# Mutating a nanobody against a Micrococcales DUF4440 protein

The target was a DUF4440 domain-containing protein from Micrococcales, possibly a single domain of it.

Target sequence: MTDATAAAIAGELALLDPALRADRDTASRLIDPEFVEVGQGGRLWDHAAILHEFGSASSMPHVMVSEMDARRLADHLVLVTYVSTIENRSVRRSSIWRDSDVGWRVMFHQGTRID

Starting nanobody, numbered sequentially rather than by an antibody scheme: DVQLVESGGGLVQAGGSLRLSCAASGFTSSILGQYWGRQAPGKGREWVSGIIANNGFKAYASSVKGRFTISRDNAKNTLYLQMNNLKPEDTALYYCVKVTLRPGASPGRANFYYYWGQGTQVTVSS

In silico complex, binder last:
């Protein structure tokens, strides 16, 4: 069946694609207008700021994703958790994906450095 | 137009290894990513591992903790899953999936369109 957890995982992984991040129209369709991110250093980012940041990046380091999991919190909400690793530096990440009339979009993301 | 054919399954004892293959045809540059899923008897589908971008980003479910390795051979249009240290709970029908992003005038509630094959059976005996 279309599994809400499968859709949220697909969306999370798609936003790690450098080509997708650089395509403003495509990226904005996966990012909720009410999006908020708490960065791993504590800075807050909103929808406009994160799309601008995506558009200014020319490349992205190789990222390994591990411990990927997704849990349905409600009919229209999925929590995605995983660890991202770049050159032995790891960040534990969580995202909340929300279903809407135009599909699943990420509405919240937070990363926490793993020492 | 896209066709996916899985192979490499079989019966193996616990602790053993298998390598699954997924041959794709009709593959186009519009494919957003590729992954393996599995379905155990009487259970829902579980996402296992994916390759997300042309630069080879790899992702794994917590259930396969360092035991499985995904890879892709672009020249052969083939996705692989190396499965080591297999456990009875890995018994399932394994299928590969390709994912595309629906166009801007999306007709429904889902952002993604999925193509998948019929799967290849993996049975791990204790």
């Amino acid at each position: 069946m279309t599994d809400a957890t499968a859709a949220a995982i697909a969306g999370e992984l798609a936003l790690l694609d450098p080509a997708l991040r650089a395509d403003r129209d495509t990226a904005s369709r996966l990012i909720d207008p009410e999006f908020v991110e708490v960065g791993q250093g504590g800075r807050l980012w909103d929808h406009a700021a994160i799309l601008h940041e995506f558009g200014s990046a020319s490349s992205m380091p190789h990222v390994m994703v591990s411990e990927m999991d997704a849990r349905r919190l409600a009919d229209h909400l999925v929590l995605v958790t995983y660890v991202s690793t770049i050159e032995n530096r790891s960040v534990r990440r969580s995202s909340i994906w929300r279903d809407s009339d135009v599909g699943w979009r990420v509405m919240f993301h937070q990363g926490t450095r793993i020492d | 137009d896209v066709q996916l054919v899985e192979s490499g399954g079989g019966l193996v004892q616990a602790g053993g290894s298998l390598r699954l293959s997924c041959a794709a045809s009709g593959f186009t540059s519009s494919i957003l990513g590729q992954y393996w899923g599995r379905q155990a008897p009487g259970k829902g589908r579980e996402w296992v591992s994916g390759i997300i971008a042309n630069n080879g980003f790899k992702a794994y479910a917590s259930s396969v903790k360092g035991r499985f390795t995904i890879s892709r051979d672009n020249a052969k249009n083939t996705l692989y899953l190396q499965m080591n240290n297999l456990k009875p709970e890995d018994t399932a029908l394994y299928y590969c999936v390709k994912v595309t992003l629906r166009p801007g005038a999306s007709p429904g509630r889902a952002n993604f369109y999925y193509y998948w094959g019929q799967g290849t059976q993996v049975t791990v005996s204790s």

All structures and outcomes here are computed predictions, and none was tested experimentally.

## Trial 1: Tyr114→Trp

Tyr114→Trp, in CDR3, was predicted to weaken binding. The tyrosine had only grazed the target's Ala6, Ala7 and Ala10, whereas tryptophan packed against Thr2, Ala6 and Ala7. That closer packing did not explain the loss, and the starting design remained the running best.

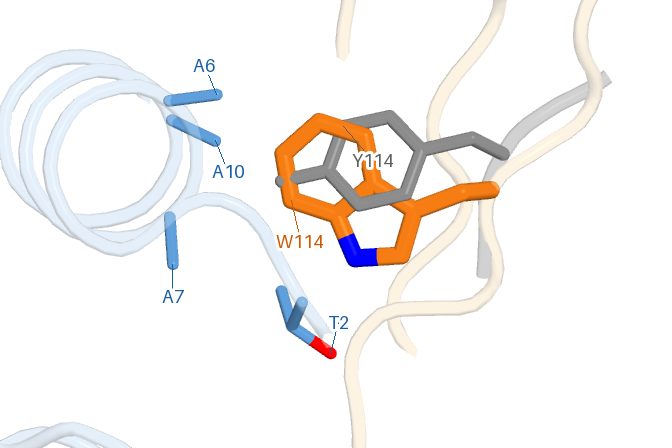
Tyr114→Trp near target Thr2, Ala6, Ala7 and Ala10, with the old side chain gray, the new one orange and target residues blue. Throughout, dashed lines are the polar contacts of just the one model drawn; the text goes by what most predictions agree on, which may be fewer bonds.

## Trial 2: Lys58→Thr

Lys58→Thr, in CDR2, was expected to hurt badly and was dropped. The lysine had rested on the target's Met64 and hydrogen-bonded, backbone to backbone, with strand residue Val65. With threonine, no reliable pose emerged. Its short, branched side chain may have covered Met64 less well.

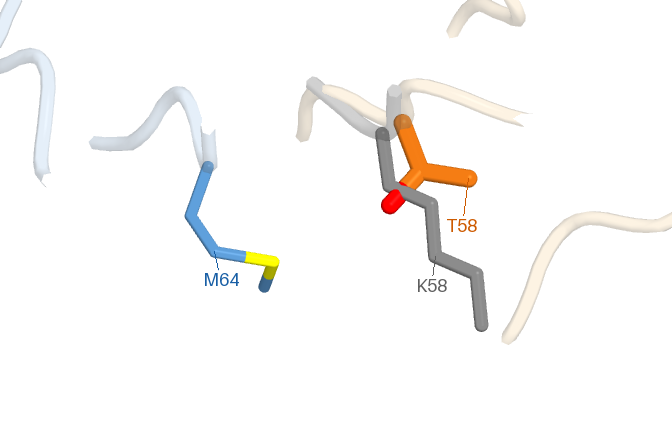
Lys58→Thr beside target Met64.

## Trial 3: Leu101→Ala

With Leu101→Ala in CDR3, the modelled interaction got much weaker, so leucine stayed. It had packed against Thr26 on a target helix, and the alanine variant could not be placed with confidence. A methyl group was probably too short to supply that packing.

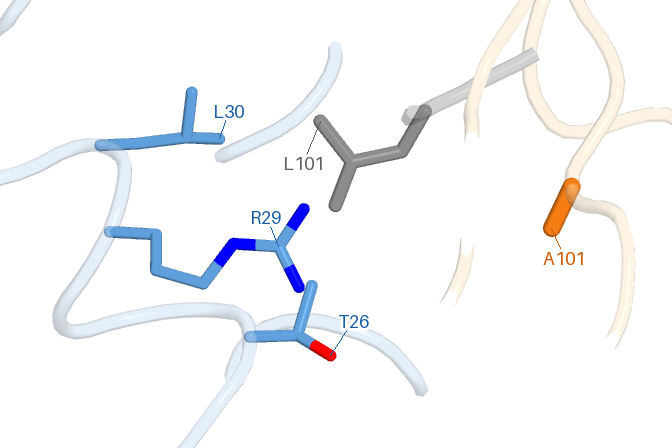
Leu101→Ala, with the variant laid onto the earlier pose, near target Thr26, Arg29 and Leu30.

## Trial 4: Pro103→Gln

Pro103→Gln, also in CDR3, was computed to be highly unfavorable and was discarded. Proline's backbone had accepted a hydrogen bond from the target's Arg29, while the mutant had no dependable pose. Glutamine offers the same carbonyl, so the missing ingredient may have been the ring's restraint on the loop.

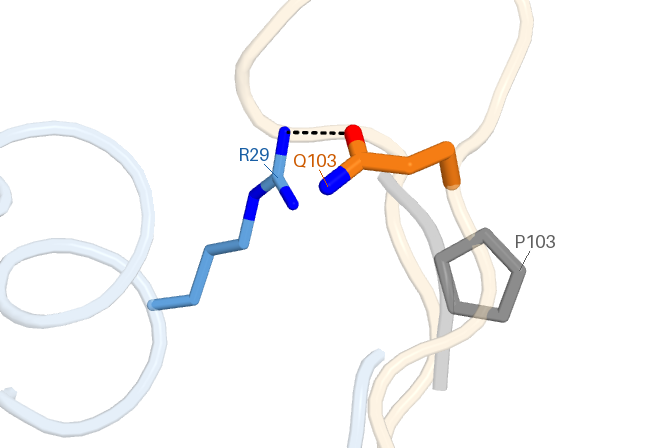
Pro103→Gln beside target Arg29.

## Trial 5: Gly104→Ala

Gly104→Ala was predicted to improve binding and became the running best. Both versions of this CDR3 residue only brushed the target's Arg29, so the contacts offered no clear explanation. Replacing glycine may have narrowed the loop's range of conformations.

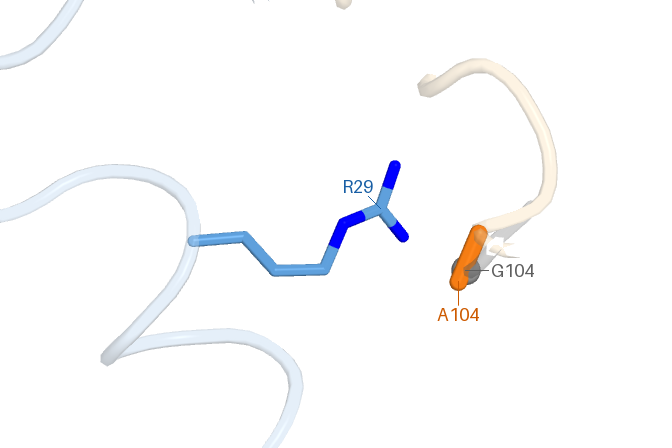
Gly104→Ala beside target Arg29.

## Trial 6: Ile52→Glu

Ile52→Glu, in CDR2, was predicted to impair binding severely and was rejected. Isoleucine had lain against the target's Leu13, Leu16 and Asp17, and glutamate left the binder's position uncertain. A carboxylate would plausibly be costly to bury against two leucines and next to another acid.

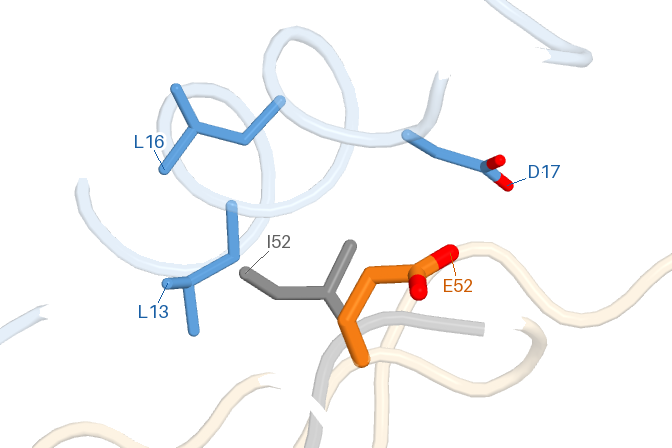
Ile52→Glu facing target Leu13, Leu16 and Asp17.

## Trial 7: Ser29→Phe and Asn54→Ser

Together, Ser29→Phe in CDR1 and Asn54→Ser in CDR2 were predicted to strengthen binding greatly, and both entered the running best. Binder position 29 made no lasting target contact before or after. Asn54 had made none either, but Ser54 hydrogen-bonded to the target's Asp17 through both backbone and side chain.

Elsewhere, the binder's Ser62 gained hydrogen bonds with target Met68 and Asp69, while its Phe57 left target Leu16 and Pro18. A small hydroxyl donor suits an aspartate, but neither mutation was tried alone, so the credit could not be divided.

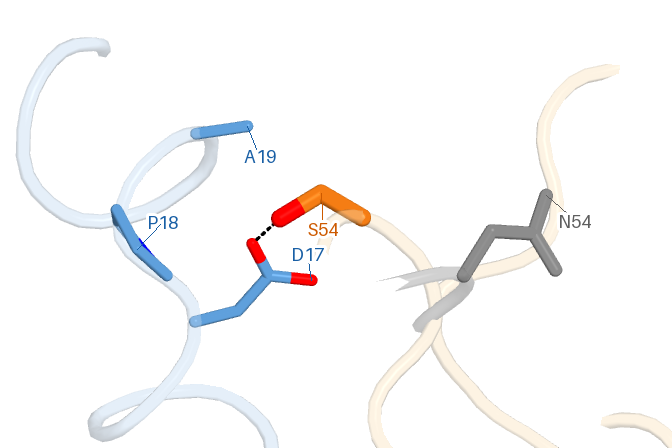
Asn54→Ser near target Asp17, Pro18 and Ala19.

## Trial 8: Ala104→Gly and Phe112→Tyr

The CDR3 pair Ala104→Gly and Phe112→Tyr was expected to hurt considerably and was not kept. Ala104 had by then settled against the target's Arg29, a contact glycine lost. Phe112 had packed on target Ala10, Gly11 and Leu30, and tyrosine traded Leu30 for Ala7. The loop also lost backbone hydrogen bonds to target Arg29 and Gly103. Undoing the earlier alanine probably contributed, and a hydroxyl may have suited this nonpolar patch poorly.

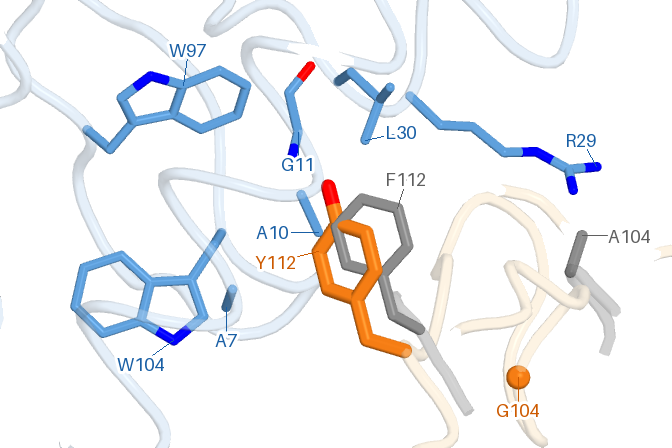
Phe112→Tyr and Ala104→Gly among target Ala7, Ala10, Gly11, Arg29, Leu30, Trp97 and Trp104.

## Trial 9: Ser54→Asp

Ser54→Asp made the modelled interaction far weaker, and serine was retained. In place of serine's hydrogen bonds to the target's Asp17, there was no convincing pose at all. Neutral asparagine had been tolerated at this CDR2 position, which pointed to repulsion between the two carboxylates.

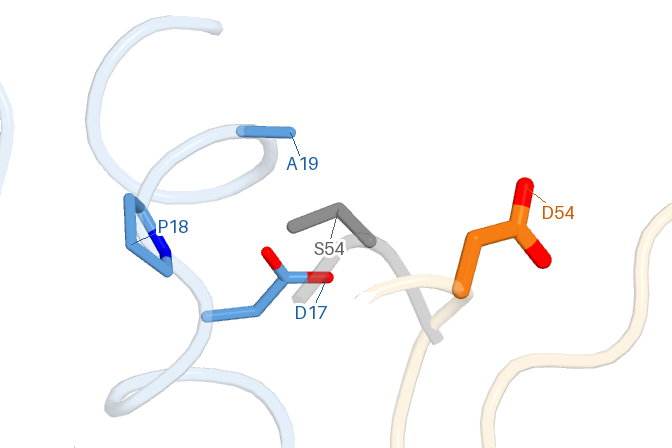
Ser54→Asp near target Asp17, Pro18 and Ala19.

## Trial 10: Phe57→Tyr

Phe57→Tyr, in CDR2, was computed to be unfavorable and was set aside. Phenylalanine had covered Pro61, His62 and Val63 in a target loop. Tyrosine added a hydrogen bond to His62 but gave up Pro61, and the binder's Tyr60 and Ser62 lost contacts with target Met64, Glu67 and Met68. The new bond apparently did not repay that disturbance.

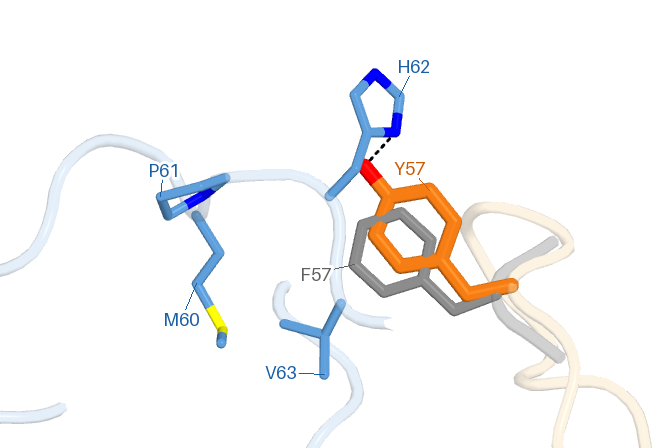
Phe57→Tyr against target Met60, Pro61, His62 and Val63.

## Trial 11: Leu101→Phe

Leu101→Phe was predicted to impair binding, leaving the running best unchanged. The ring kept leucine's contacts with target Thr26 and Arg29 and also reached Leu30. However, CDR3 lost backbone hydrogen bonds to target Arg29 and Gly103 while gaining one to Val102. The extra bulk seemed to reseat the loop less favorably.

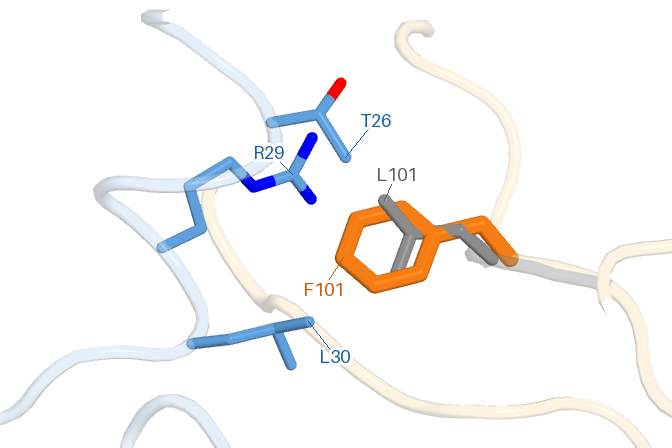
Leu101→Phe near target Thr26, Arg29 and Leu30.

## Trial 12: Ala104→Leu

Ala104→Leu was expected to make little difference, so alanine stayed. Both side chains leaned on the target's Arg29. There was apparently room for leucine, but its additional carbons found no new partner.

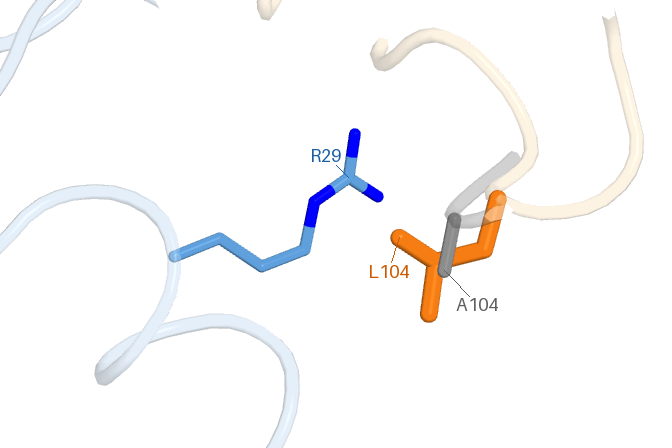
Ala104→Leu beside target Arg29.

## Trial 13: Ala104→Trp and Asn111→Phe

Combining Ala104→Trp with Asn111→Phe in CDR3 was predicted to weaken binding sharply, and neither was adopted. Tryptophan lost alanine's contact with the target's Arg29. Asn111 had packed on target Leu30 and Gly103 and hydrogen-bonded to the backbone of target Trp104, whereas phenylalanine, unable to make that bond, packed only on Arg29. The binder's Arg102 also lost its backbone bond to Arg29. Either large ring could have disrupted the loop.

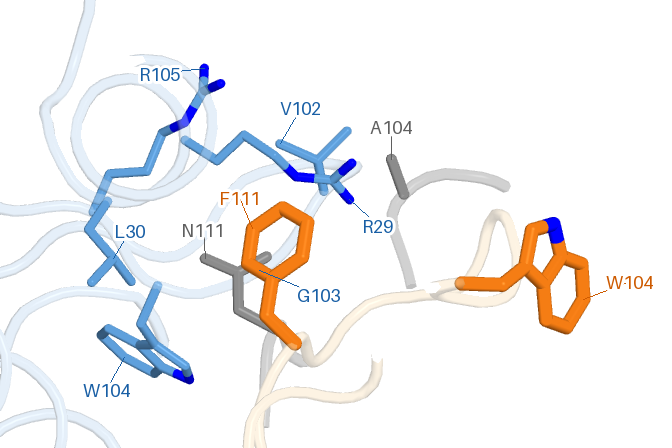
Asn111→Phe and Ala104→Trp near target Arg29, Leu30, Val102, Gly103, Trp104 and Arg105.

## Trial 14: Arg109→Ser and Asn111→Ser

With Arg109→Ser and Asn111→Ser, the modelled interaction became much weaker, and the pair was dropped. Arg109 had formed a salt bridge with target Asp99 and a backbone bond with Gly103, while Asn111 had bonded to the target's Trp104 backbone. The serines merely skimmed the target. The pose shifted, and the binder's Lys58 lost its bond to target Val65. Shortening both CDR3 residues probably removed an anchor, though their separate roles were unresolved.

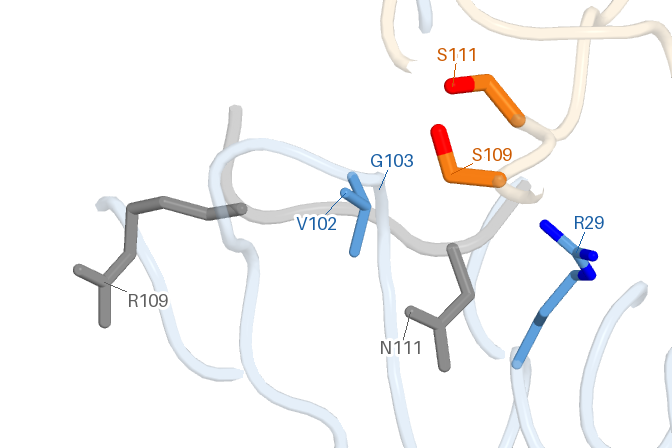
Arg109→Ser and Asn111→Ser, with the old binder laid onto the new pose, near target Arg29, Val102 and Gly103.

## Trial 15: Gly33→Gln

Gly33→Gln, in CDR1, was expected to help and was carried into the running best. Glycine had made no consistent contact, whereas glutamine packed on the target's helical Ala10 and hydrogen-bonded to its backbone. The binder's Leu32 and Phe112 gained target Leu20 and Ala14, respectively, although its Trp47 left Leu13. The long amide side chain seemed to bridge a gap to the helix.

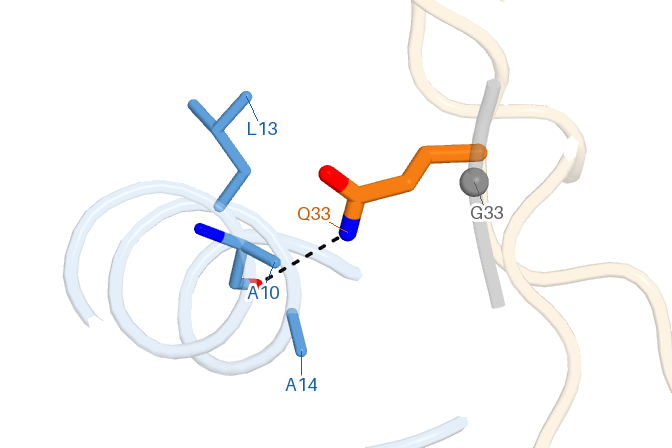
Gly33→Gln facing target Ala10, Leu13 and Ala14.

## Trial 16: Ala59→Leu

Ala59→Leu, in CDR2, was computed to be strongly unfavorable and was rejected. Alanine had sat against the target's Leu13 and Val65, and no trustworthy pose was found with leucine. The site was hydrophobic but probably too tight for the larger side chain.

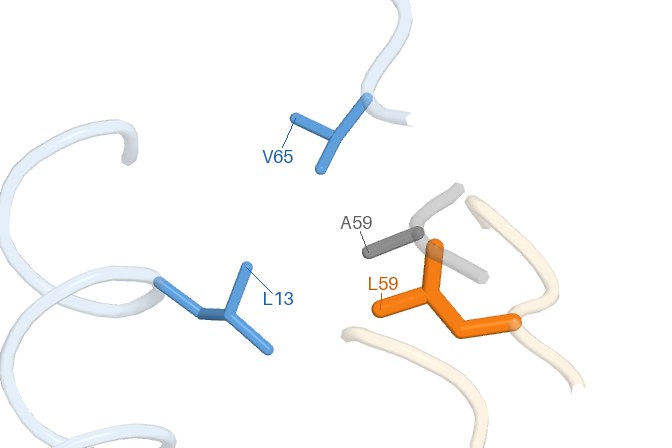
Ala59→Leu against target Leu13 and Val65.

## Trial 17: Gln33→Phe and Leu101→Tyr

Gln33→Phe with Leu101→Tyr was predicted to weaken binding and was not retained. Phe33 packed on target Ala10 and Leu13 but lacked glutamine's hydrogen bond, and Tyr101 added target Leu30 to Thr26. The binder's Ile52 and Ala59 both left Leu13. Its Arg109 lost the backbone bond to target Gly103, as it had with Phe101, so either mutation could have contributed.

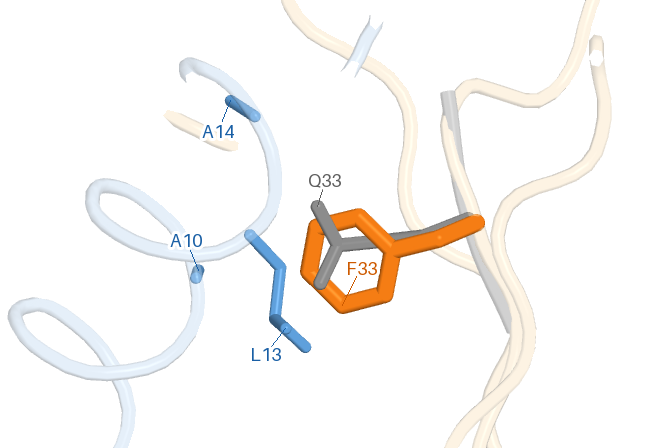
Gln33→Phe facing target Ala10, Leu13 and Ala14.

## The resulting design

The best design overall came from trial 15 and carried Ser29→Phe, Gly33→Gln, Asn54→Ser and Gly104→Ala. It had a confidently modelled interface and was predicted to bind far better than the starting nanobody.

Final sequence: DVQLVESGGGLVQAGGSLRLSCAASGFTFSILQQYWGRQAPGKGREWVSGIIASNGFKAYASSVKGRFTISRDNAKNTLYLQMNNLKPEDTALYYCVKVTLRPAASPGRANFYYYWGQGTQVTVSS

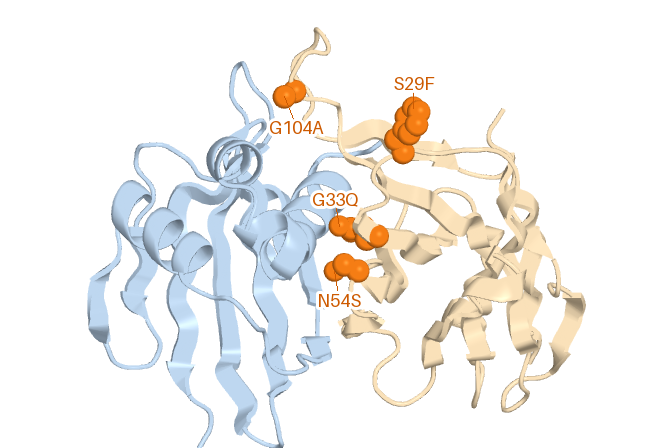
The final complex, with the target pale blue, the binder pale orange and side chains that differ from the start as orange spheres.

## What this target wants from a binder

Around the target's first helix, the predictions favored closely fitting nonpolar residues: binder Ile52 on Leu13 and Leu16, a small Ala59 against Leu13 and Val65, and Phe112 on Ala10, Gly11, Ala14 and Leu30. Neutral hydrogen-bond donors complemented them, with binder Gln33 reaching the Ala10 backbone and Ser54, introduced alongside Phe29, meeting Asp17.

Binder Lys58, Tyr60 and Ser62 paired through their backbones with the target's Val65 to Met68 stretch, flanked by binder Phe57 on His62 and Val63. In CDR3, the predictions favored a medium-sized Leu101 on target Thr26, proline at 103, and alanine or leucine at 104. Binder Arg109 and Asn111, near the target's Asp99 to Trp104 segment, were best left intact, though only changed in pairs.

The predictions argued against acids near target Asp17, extra bulk at binder position 59, and shorter side chains at 58 or 101. Larger aromatics at 57, 101 and 114 made new contacts yet weakened predicted binding, so added contact was no guarantee of improvement, especially when it cost existing backbone hydrogen bonds.